# Design review of an antibody Fv against a plasmid stabilization protein

The binder covered a mostly helical face of a plasmid stabilization protein from Gammaproteobacteria. On this surface, leucine and isoleucine side chains lay among glutamates and small residues such as alanine and glycine.

Target sequence: MSYSFHPAAEAELLESVGYYESRVAGLGGTLIREFETLARLISDAPRAWQVELTPDIRKAPLQRFPLSIIYREQTGNVQILAIAHERRRPQYWLNRFHKS

Starting Fv: VH: EVQLVESGGGLVQPGGSLRLSCAASGFYFGYNYMNWVRQAPGKGLEWVGQIRPKFLGGTTHYAESVKGRFTISRDDSKNSLYLQMNSLKTEDTAVYYCARLIFRSGSLKDYWGQGTTVTVSS VL: DIVMTQTPLSLSVTPGQPASISCKSSQSLLDSDGKNYLNWVLQKPGQSPQRLIYEASNRDSGVPDRFSGSGSGTDFTLKISRVEAEDVGVYYCMQSLELFTFGQGTKLEIK

In silico complex, binder last:
């Protein structure tokens, strides 16, 4: 199963990568590798993580970063709706249900 | 410091081909969008196209004016961006800039190269 | 494609006086996150372009506070409170919501 980004989620990931890389050289690359690992696990077992908004929006936390992947399962695809920082308001991404 | 250095510009006849290169340094090239922007003599800036990071599929998008004639590629091992220009027209005459432009910007800076000049004339 | 329209296309200003440039987009640049993805870019004579303002109103680091951006949706304004000789060049608005599109540019000259 593949995954795709809502445009806002893609921008959030790349902004976070830039932020962490600016703090410690190489940390942006570490974030990307952890993101890719988690995104593949989600694509393989999309129902393995807790529902964040019923019926089908789920949240999978990264281990080493204060970030979570917010996603939904579509036919043959996982759509990433947000790369959400733990301190952001819950469900600030609610208006992202439509494909960009 | 961030540097983007374009090369490969020159004089070419209509219908010809030319390949531009951009050498990047000072940022994590492989995880950034990269763009080409051009400026015809005495004219404004025109976005030419974009290539996404490889981990996002490496997909490309082009302005309608160049679609089918221009191809953007990247080599992350060399921190290099390329523009292959085929079937060149006189209206392609411009200074071509390599740019790291932030999609849906944040506090990260945009960066521009110095440009390389392409002249298409008979 | 999102079309960006600037007015005026040329502006001649006495040093120390204010300047104002308008930019209109063919569709809203306000995203669901509450941000307007409109940028202002300056190209000084003989130089490469450089960004001044992002998200409609945020100055990049190093940009003097006499530059300010405002607006939302489809209508945006760049203001220079007191124009200085170093401010000459061509000013572009650029949308970054869906790929990138530039306005035609506004040439700022000193009287």

All structures and binding outcomes here were predictions, unsupported by experimental measurement. Residues are numbered sequentially along each chain, and binder residues are marked VH or VL. Each variant was built on the best design so far, called the template, and compared with it.

At the start, VH Arg52 formed a salt bridge with target Glu10, and VH Leu56 lay against target Phe5, Glu10 and Leu14.

## 1. VH F55L and F103L

VH Phe55 in CDR-H2 rested on target Leu14 and Ile32, and VH Phe103 in CDR-H3 on target Pro7. Put simply, changing both to leucine made the binder stick far less tightly in the prediction. No reliable pose emerged. Leucine is hydrophobic but lacks a ring's broad face, which may have mattered at either position.

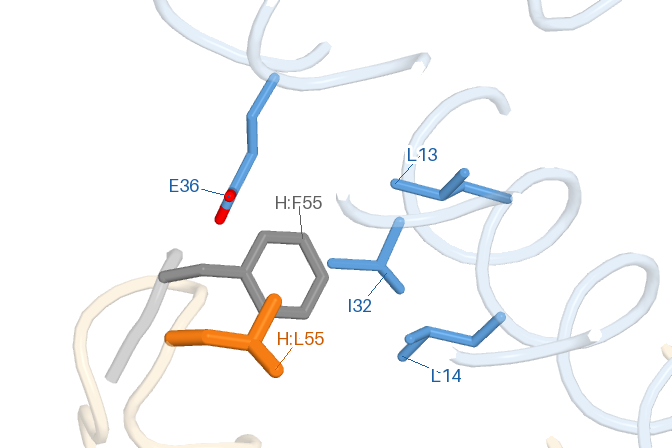
VH F55L is shown with the old side chain in gray, the new one in orange, and target Leu13, Leu14, Ile32 and Glu36 in blue. Each close-up shows one of several predicted models, with close polar atoms joined by dashes; the discussion ignores those that don't recur across predictions.

## 2. VH Y31F and R104V

VH Tyr31 in CDR-H1 touched target Ile32, while VH Arg104 in CDR-H3 lay across target Pro7 and Ala11. With phenylalanine and valine in their places, the variant was predicted to underperform the template badly. Its placement was uncertain, so the cost could have come from the missing hydroxyl, the loss of arginine's reach and charge, or both.

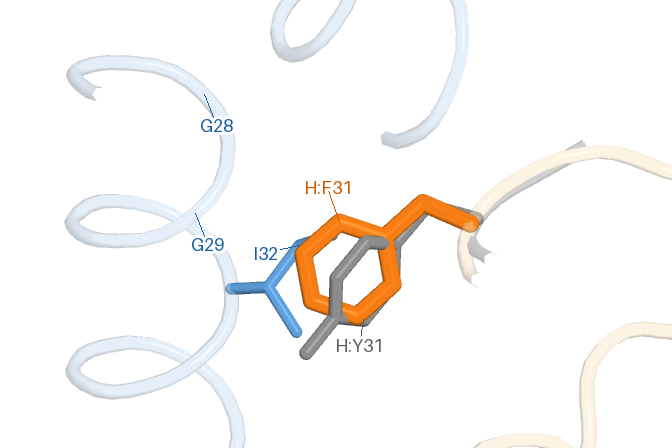
VH Y31F is laid onto the template's pose beside target Gly28, Gly29 and Ile32.

## 3. VH G106H

VH Gly106 in CDR-H3 had no lasting contact with the target. The sequence containing histidine there was computed to bind more loosely, and it could not be positioned with confidence. The loop may have needed glycine's small size or backbone freedom.

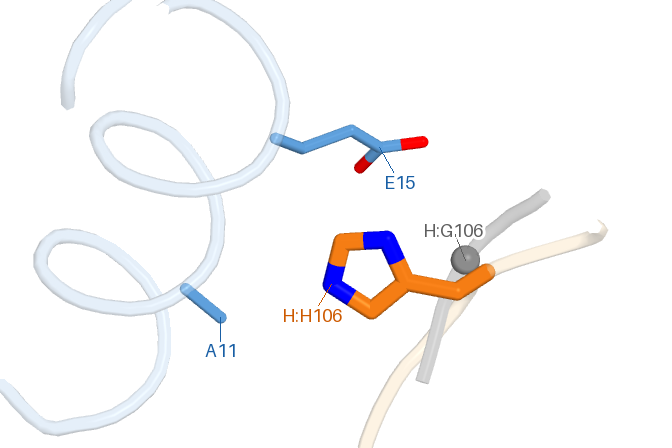
VH G106H appears near target Ala11 and Glu15.

## 4. VH F55S

Serine replaced the VH Phe55 ring that covered target Leu14 and Ile32. For this variant, expected binding was far weaker than the template's. Although no dependable pose was obtained, the single substitution showed that this position mattered. A small polar side chain probably left the hydrophobic patch uncovered.

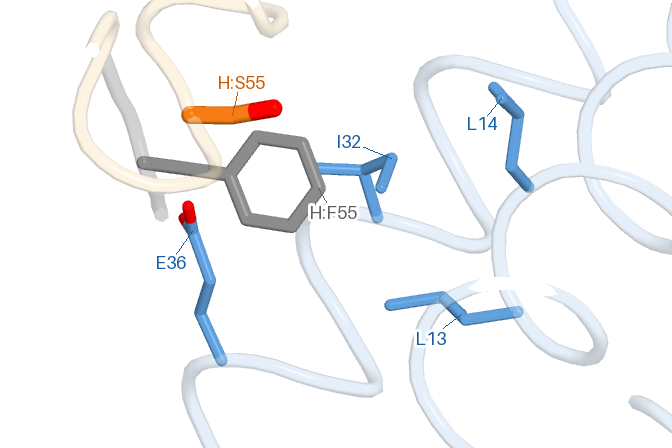
VH F55S is drawn with target Leu13, Leu14, Ile32 and Glu36.

## 5. VH F103Y and R104G

VH Phe103 and Arg104 both met target Pro7, and the arginine also reached target Ala11. The variant with tyrosine and glycine was a far worse predicted binder than the template. Its binding geometry was unresolved. Both variants that removed VH Arg104 had fared badly, suggesting that its long side chain was useful, though neither changed it alone.

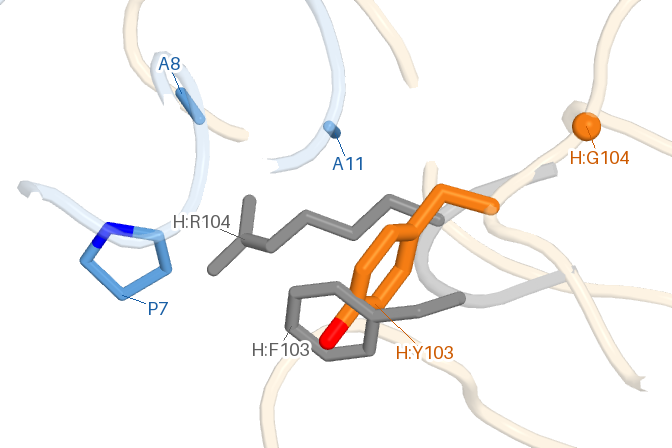
VH F103Y and R104G are shown with target Pro7, Ala8 and Ala11.

## 6. VH S105G and VL Y37L

Neither VH Ser105 in CDR-H3 nor VL Tyr37 in CDR-L1 touched the target consistently. Substituting glycine and leucine seemed to enhance predicted affinity, and this variant became the template.

The new residues made no steady contact either. However, VL Ser32 gained a hydrogen bond to target His6, and VH Arg104 reached target Ala8 while coming close to the like charge of target Arg96. The effect was plausibly indirect, with one or both substitutions letting the loops settle differently.

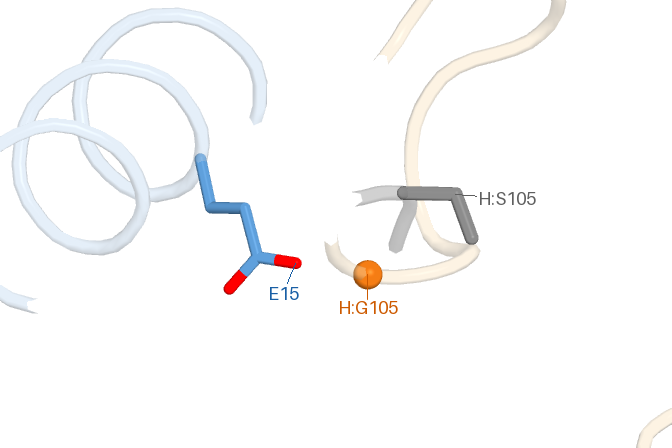
VH S105G is shown with target Glu15.

## 7. VH G105R and VL D33F

VH Gly105 had no regular target partner, whereas VL Asp33 in CDR-L1 formed a salt bridge with target Arg96. Introducing arginine and phenylalanine made the modelled binder hold much less tightly. No trustworthy pose resulted. Phenylalanine could not replace the charge pair, a likely cost, although the added bulk and positive charge in CDR-H3 may also have contributed.

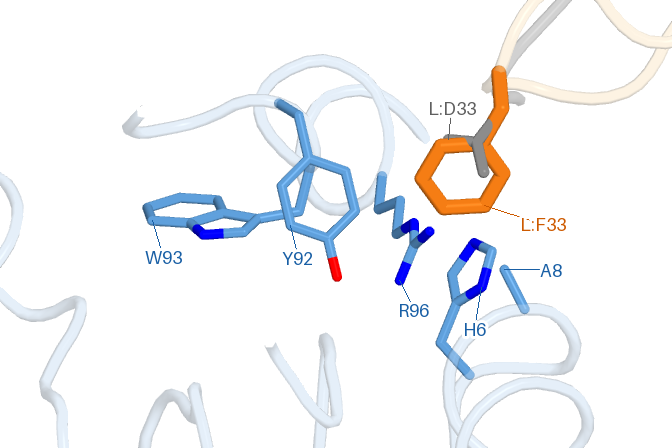
VL D33F is laid onto the template's pose near target His6, Ala8, Tyr92, Trp93 and Arg96.

## 8. VH G105Y and G106A

Tyrosine and alanine replaced two CDR-H3 glycines that lacked stable contacts. The pair underperformed the template in predicted binding.

VH Tyr105 nevertheless lay against target Ala8, Ala11 and Glu12 and hydrogen-bonded to target Arg96, while VH Ala106 grazed target Glu15. Elsewhere, VH Tyr31 lost contact with target Gly29. The added contacts did not explain the result, but a loop that preferred glycine would fit both this variant and the earlier ones.

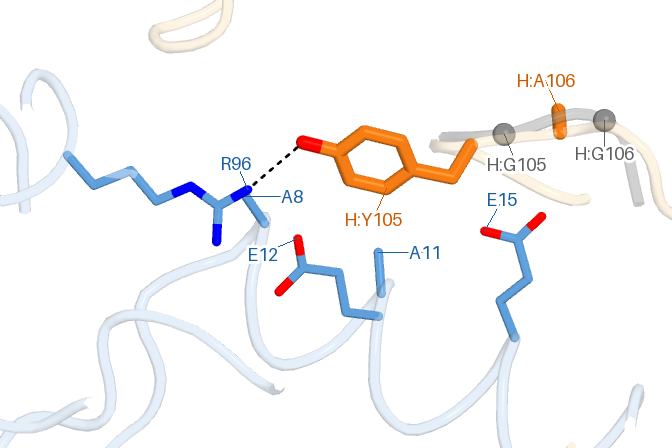
VH G105Y and G106A appear with target Ala8, Ala11, Glu12, Glu15 and Arg96.

## 9. VH Y28T and F103S

VH Tyr28 in CDR-H1 had no persistent contact, while VH Phe103 covered target Pro7 and Ala11. The sequence containing threonine and serine was predicted to bind more tightly and became the template.

VH Thr28 brushed target Glu21, and VH Ser103 made no steady contact. VH Arg104 gained packing against target Pro7 and moved away from target Arg96, although VH Tyr31 lost target Gly29. Removing the CDR-H3 ring may have let the arginine sit better, but neither substitution was tested alone.

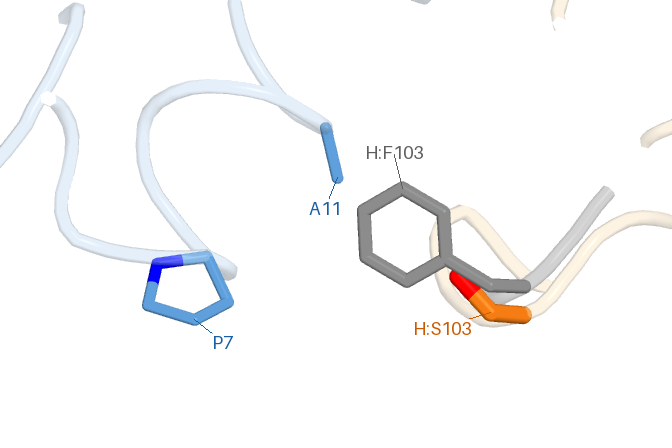
VH F103S is drawn beside target Pro7 and Ala11.

## 10. VH Y31L and VL D33E

VH Tyr31 now lay against target Val17, Glu21, Gly28 and Ile32 and hydrogen-bonded to the backbone of target Gly29. VL Asp33 still paired with target Arg96. With leucine and glutamate substituted, binding was expected to be much weaker than the template's.

The pose was uncertain. Leucine lacked the flat ring and hydroxyl that seemed to suit the exposed backbone around the target's glycines. Glutamate kept the charge, but its extra length may have misplaced it.

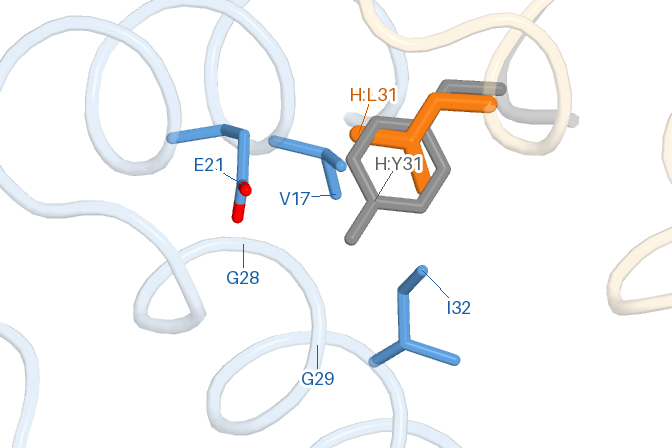
VH Y31L is shown with target Val17, Glu21, Gly28, Gly29 and Ile32.

## 11. VH Y33T

VH Tyr33 in CDR-H1 hydrogen-bonded to target Glu10 and pressed against both it and target Leu14. The threonine variant was a better predicted binder than the template and replaced it.

VH Thr33 only skimmed target Leu14, but other contacts shifted. VH Tyr31 regained target Gly29, VH Phe55 moved from target Leu14 to Leu13, and VH Ser107 settled against target Glu15. The smaller residue probably allowed a better overall fit that outweighed the lost hydrogen bond.

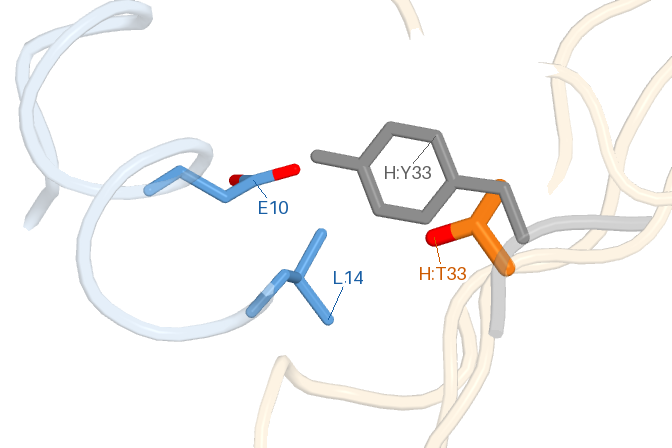
VH Y33T appears beside target Glu10 and Leu14.

## 12. VH F55M and L108R

VH Phe55 contacted target Leu13 and Ile32, and VH Leu108 in CDR-H3 contacted target Glu15 and Gly18. Methionine and arginine together seemed to diminish computed affinity.

VH Met55 reached target Leu14, Val17 and Ile32. VH Arg108 lay against target Glu15 without forming a salt bridge, and VH Ser107 lost its packing and hydrogen bond to that glutamate. Either this disruption or the exchange of a rigid ring for a flexible chain could have been responsible.

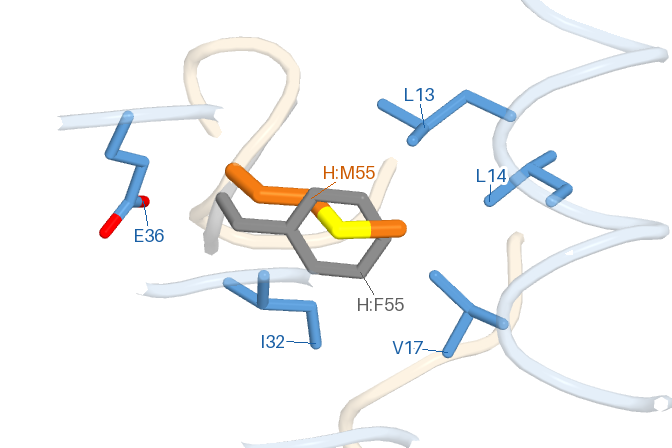
VH F55M is drawn with target Leu13, Leu14, Val17, Ile32 and Glu36.

## 13. VH L108E

VH Leu108, resting on target Glu15 and Gly18, was changed alone to glutamate. In short, the binder was predicted to stick about as before, and the template kept leucine. VH Glu108 made only glancing contact with target Leu14, Glu15 and Gly18. Tolerance of an acid near another acid suggested a peripheral position whose packing contributed little.

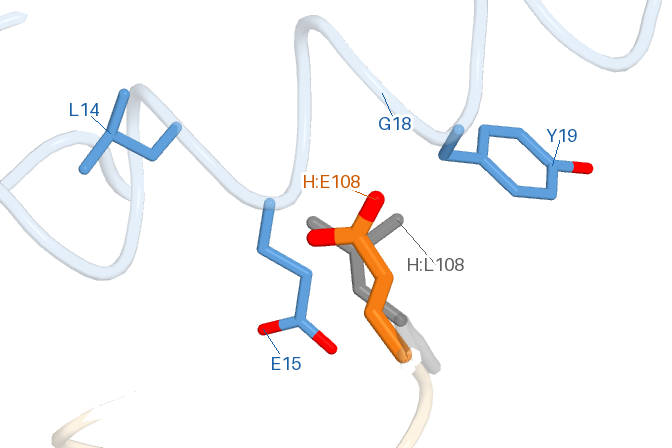
VH L108E is shown near target Leu14, Glu15, Gly18 and Tyr19.

## 14. VH F55Y and VL S32D

VH Phe55 sat on target Leu13 and Ile32, and VL Ser32 in CDR-L1 touched target Arg96. The combination of tyrosine and aspartate was predicted to outperform the template and was carried forward.

VH Tyr55 kept both contacts and added target Val17 and Glu36. VL Asp32 lay against target His6 and Arg96, hydrogen-bonding to the histidine, and VH Tyr31 gained a hydrogen bond to target Glu21. Either substitution could have helped, since a ring with a polar tip suited a hydrophobic patch with an acidic rim, and aspartate complemented the nearby arginine.

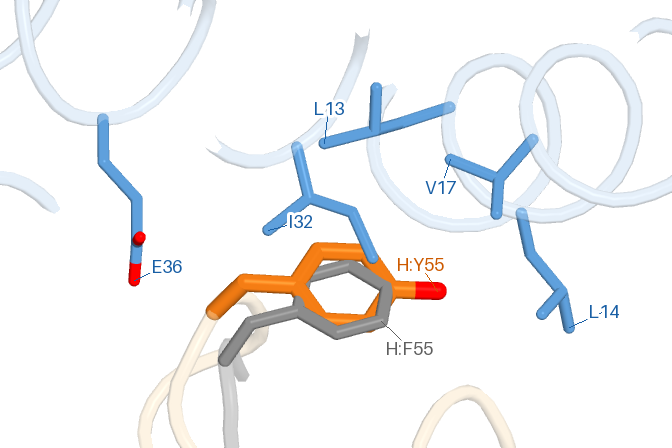
VH F55Y appears with target Leu13, Leu14, Val17, Ile32 and Glu36.

## 15. VH T28Y and Y55F

VH Thr28 just reached target Glu21, while VH Tyr55 spanned target Leu13, Val17, Ile32 and Glu36. The sequence with both starting residues restored was computed to bind more loosely.

VH Tyr28 gained a hydrogen bond to target Glu21 as VH Tyr31 lost its own. VH Phe55 picked up target Leu14 but gave up Val17 and Glu36. This was consistent with a preference for tyrosine at VH position 55, though competition for target Glu21 was another possible cause.

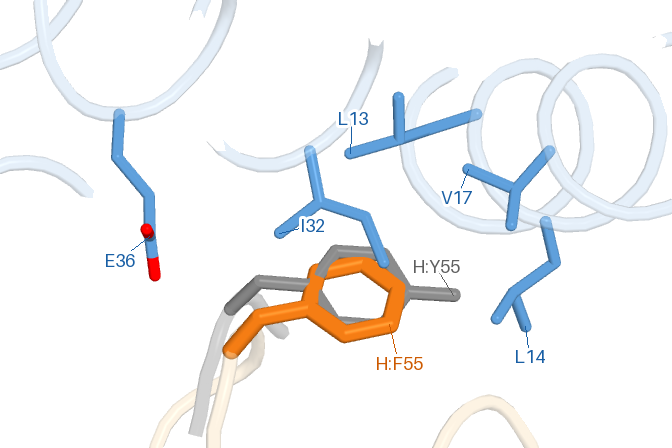
VH Y55F is shown beside target Leu13, Leu14, Val17, Ile32 and Glu36.

## 16. VH K54H and S107H

VH Lys54 in CDR-H2 and VH Ser107 in CDR-H3 lightly touched target Glu36 and Glu15, respectively. With histidine at both, expected binding was on par with the template's, and neither substitution was kept. VH His54 remained marginal, while VH His107 and Leu108 both gained packing against target Glu15. Extra contact with that glutamate apparently offered little.

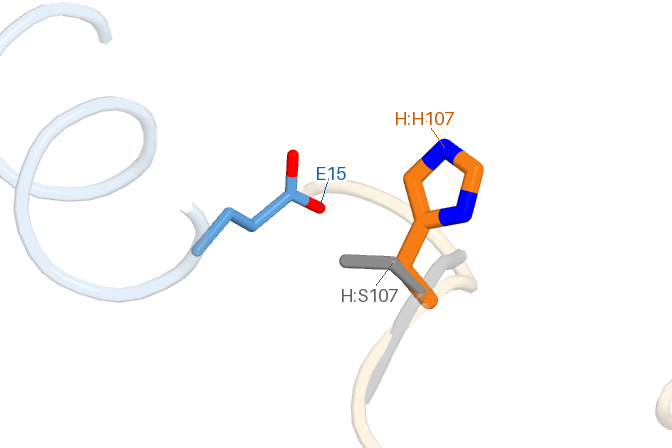
VH S107H is drawn next to target Glu15.

## 17. VH N32M and Y55V

VH Asn32 in CDR-H1 grazed target Leu14, and VH Tyr55 covered target Leu13, Val17, Ile32 and Glu36. The variant with methionine and valine was a far worse predicted binder than the template.

VH Met32 added no real contact, and VH Val55 retained only target Ile32 and Glu36. VH Tyr31 also lost its hydrogen bonds to target Glu21 and Gly29. Valine was probably too short to span the patch, although methionine may also have disturbed the neighbouring tyrosine.

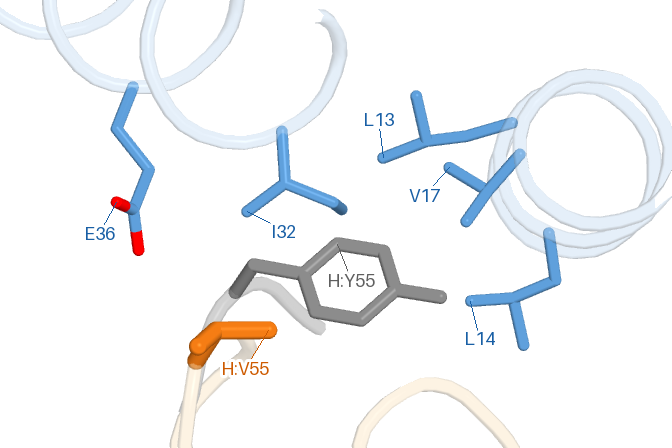
VH Y55V appears with target Leu13, Leu14, Val17, Ile32 and Glu36.

## The final design and what the target favored

Variant 14 was the best overall, with predicted binding far better than the start's. It carried VH Y28T, Y33T, F55Y, F103S and S105G, together with VL S32D and Y37L.

Final Fv: VH: EVQLVESGGGLVQPGGSLRLSCAASGFTFGYNTMNWVRQAPGKGLEWVGQIRPKYLGGTTHYAESVKGRFTISRDDSKNSLYLQMNSLKTEDTAVYYCARLISRGGSLKDYWGQGTTVTVSS VL: DIVMTQTPLSLSVTPGQPASISCKSSQSLLDDDGKNLLNWVLQKPGQSPQRLIYEASNRDSGVPDRFSGSGSGTDFTLKISRVEAEDVGVYYCMQSLELFTFGQGTKLEIK

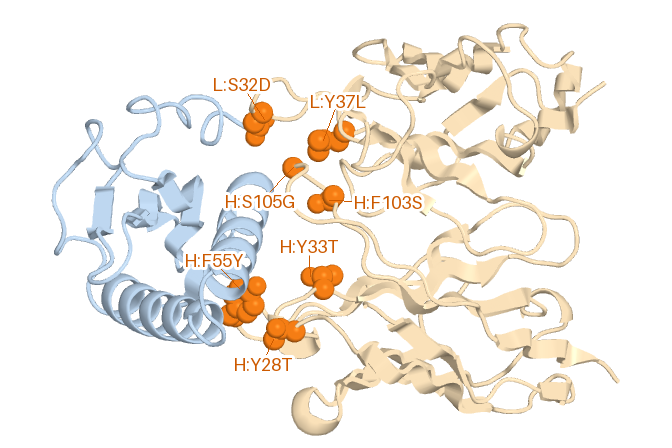
The whole final complex shows the target in pale blue and the binder in pale orange, with side chains that differ from the start as orange spheres.

The predictions favored two aromatic residues around target Ile32. VH Tyr55 spanned the patch containing target Leu13 and Val17, while VH Tyr31 lay over target Gly28 and Gly29 and hydrogen-bonded to the Gly29 backbone and to Glu21. Elsewhere they favored the long side chain of VH Arg104 across target Pro7 and Ala11, and short acids at VL positions 32 and 33 facing target His6 and Arg96. Most of these preferences were inferred from paired substitutions. The salt bridge from VH Arg52 to target Glu10 and the packing of VH Leu56 on target Phe5 persisted, but neither position was varied.

Around these anchors, the predictions favored small residues, namely threonine at VH 33, glycine at VH 106 and, less certainly, serine at VH 103 and glycine at VH 105. VH positions 54, 107 and 108 tolerated some change without benefit. The predictions disfavored variants that removed the ring at VH 55, replaced VH Tyr31, VH Arg104 or VL Asp33, or enlarged the CDR-H3 glycines, even when the larger side chains added contacts.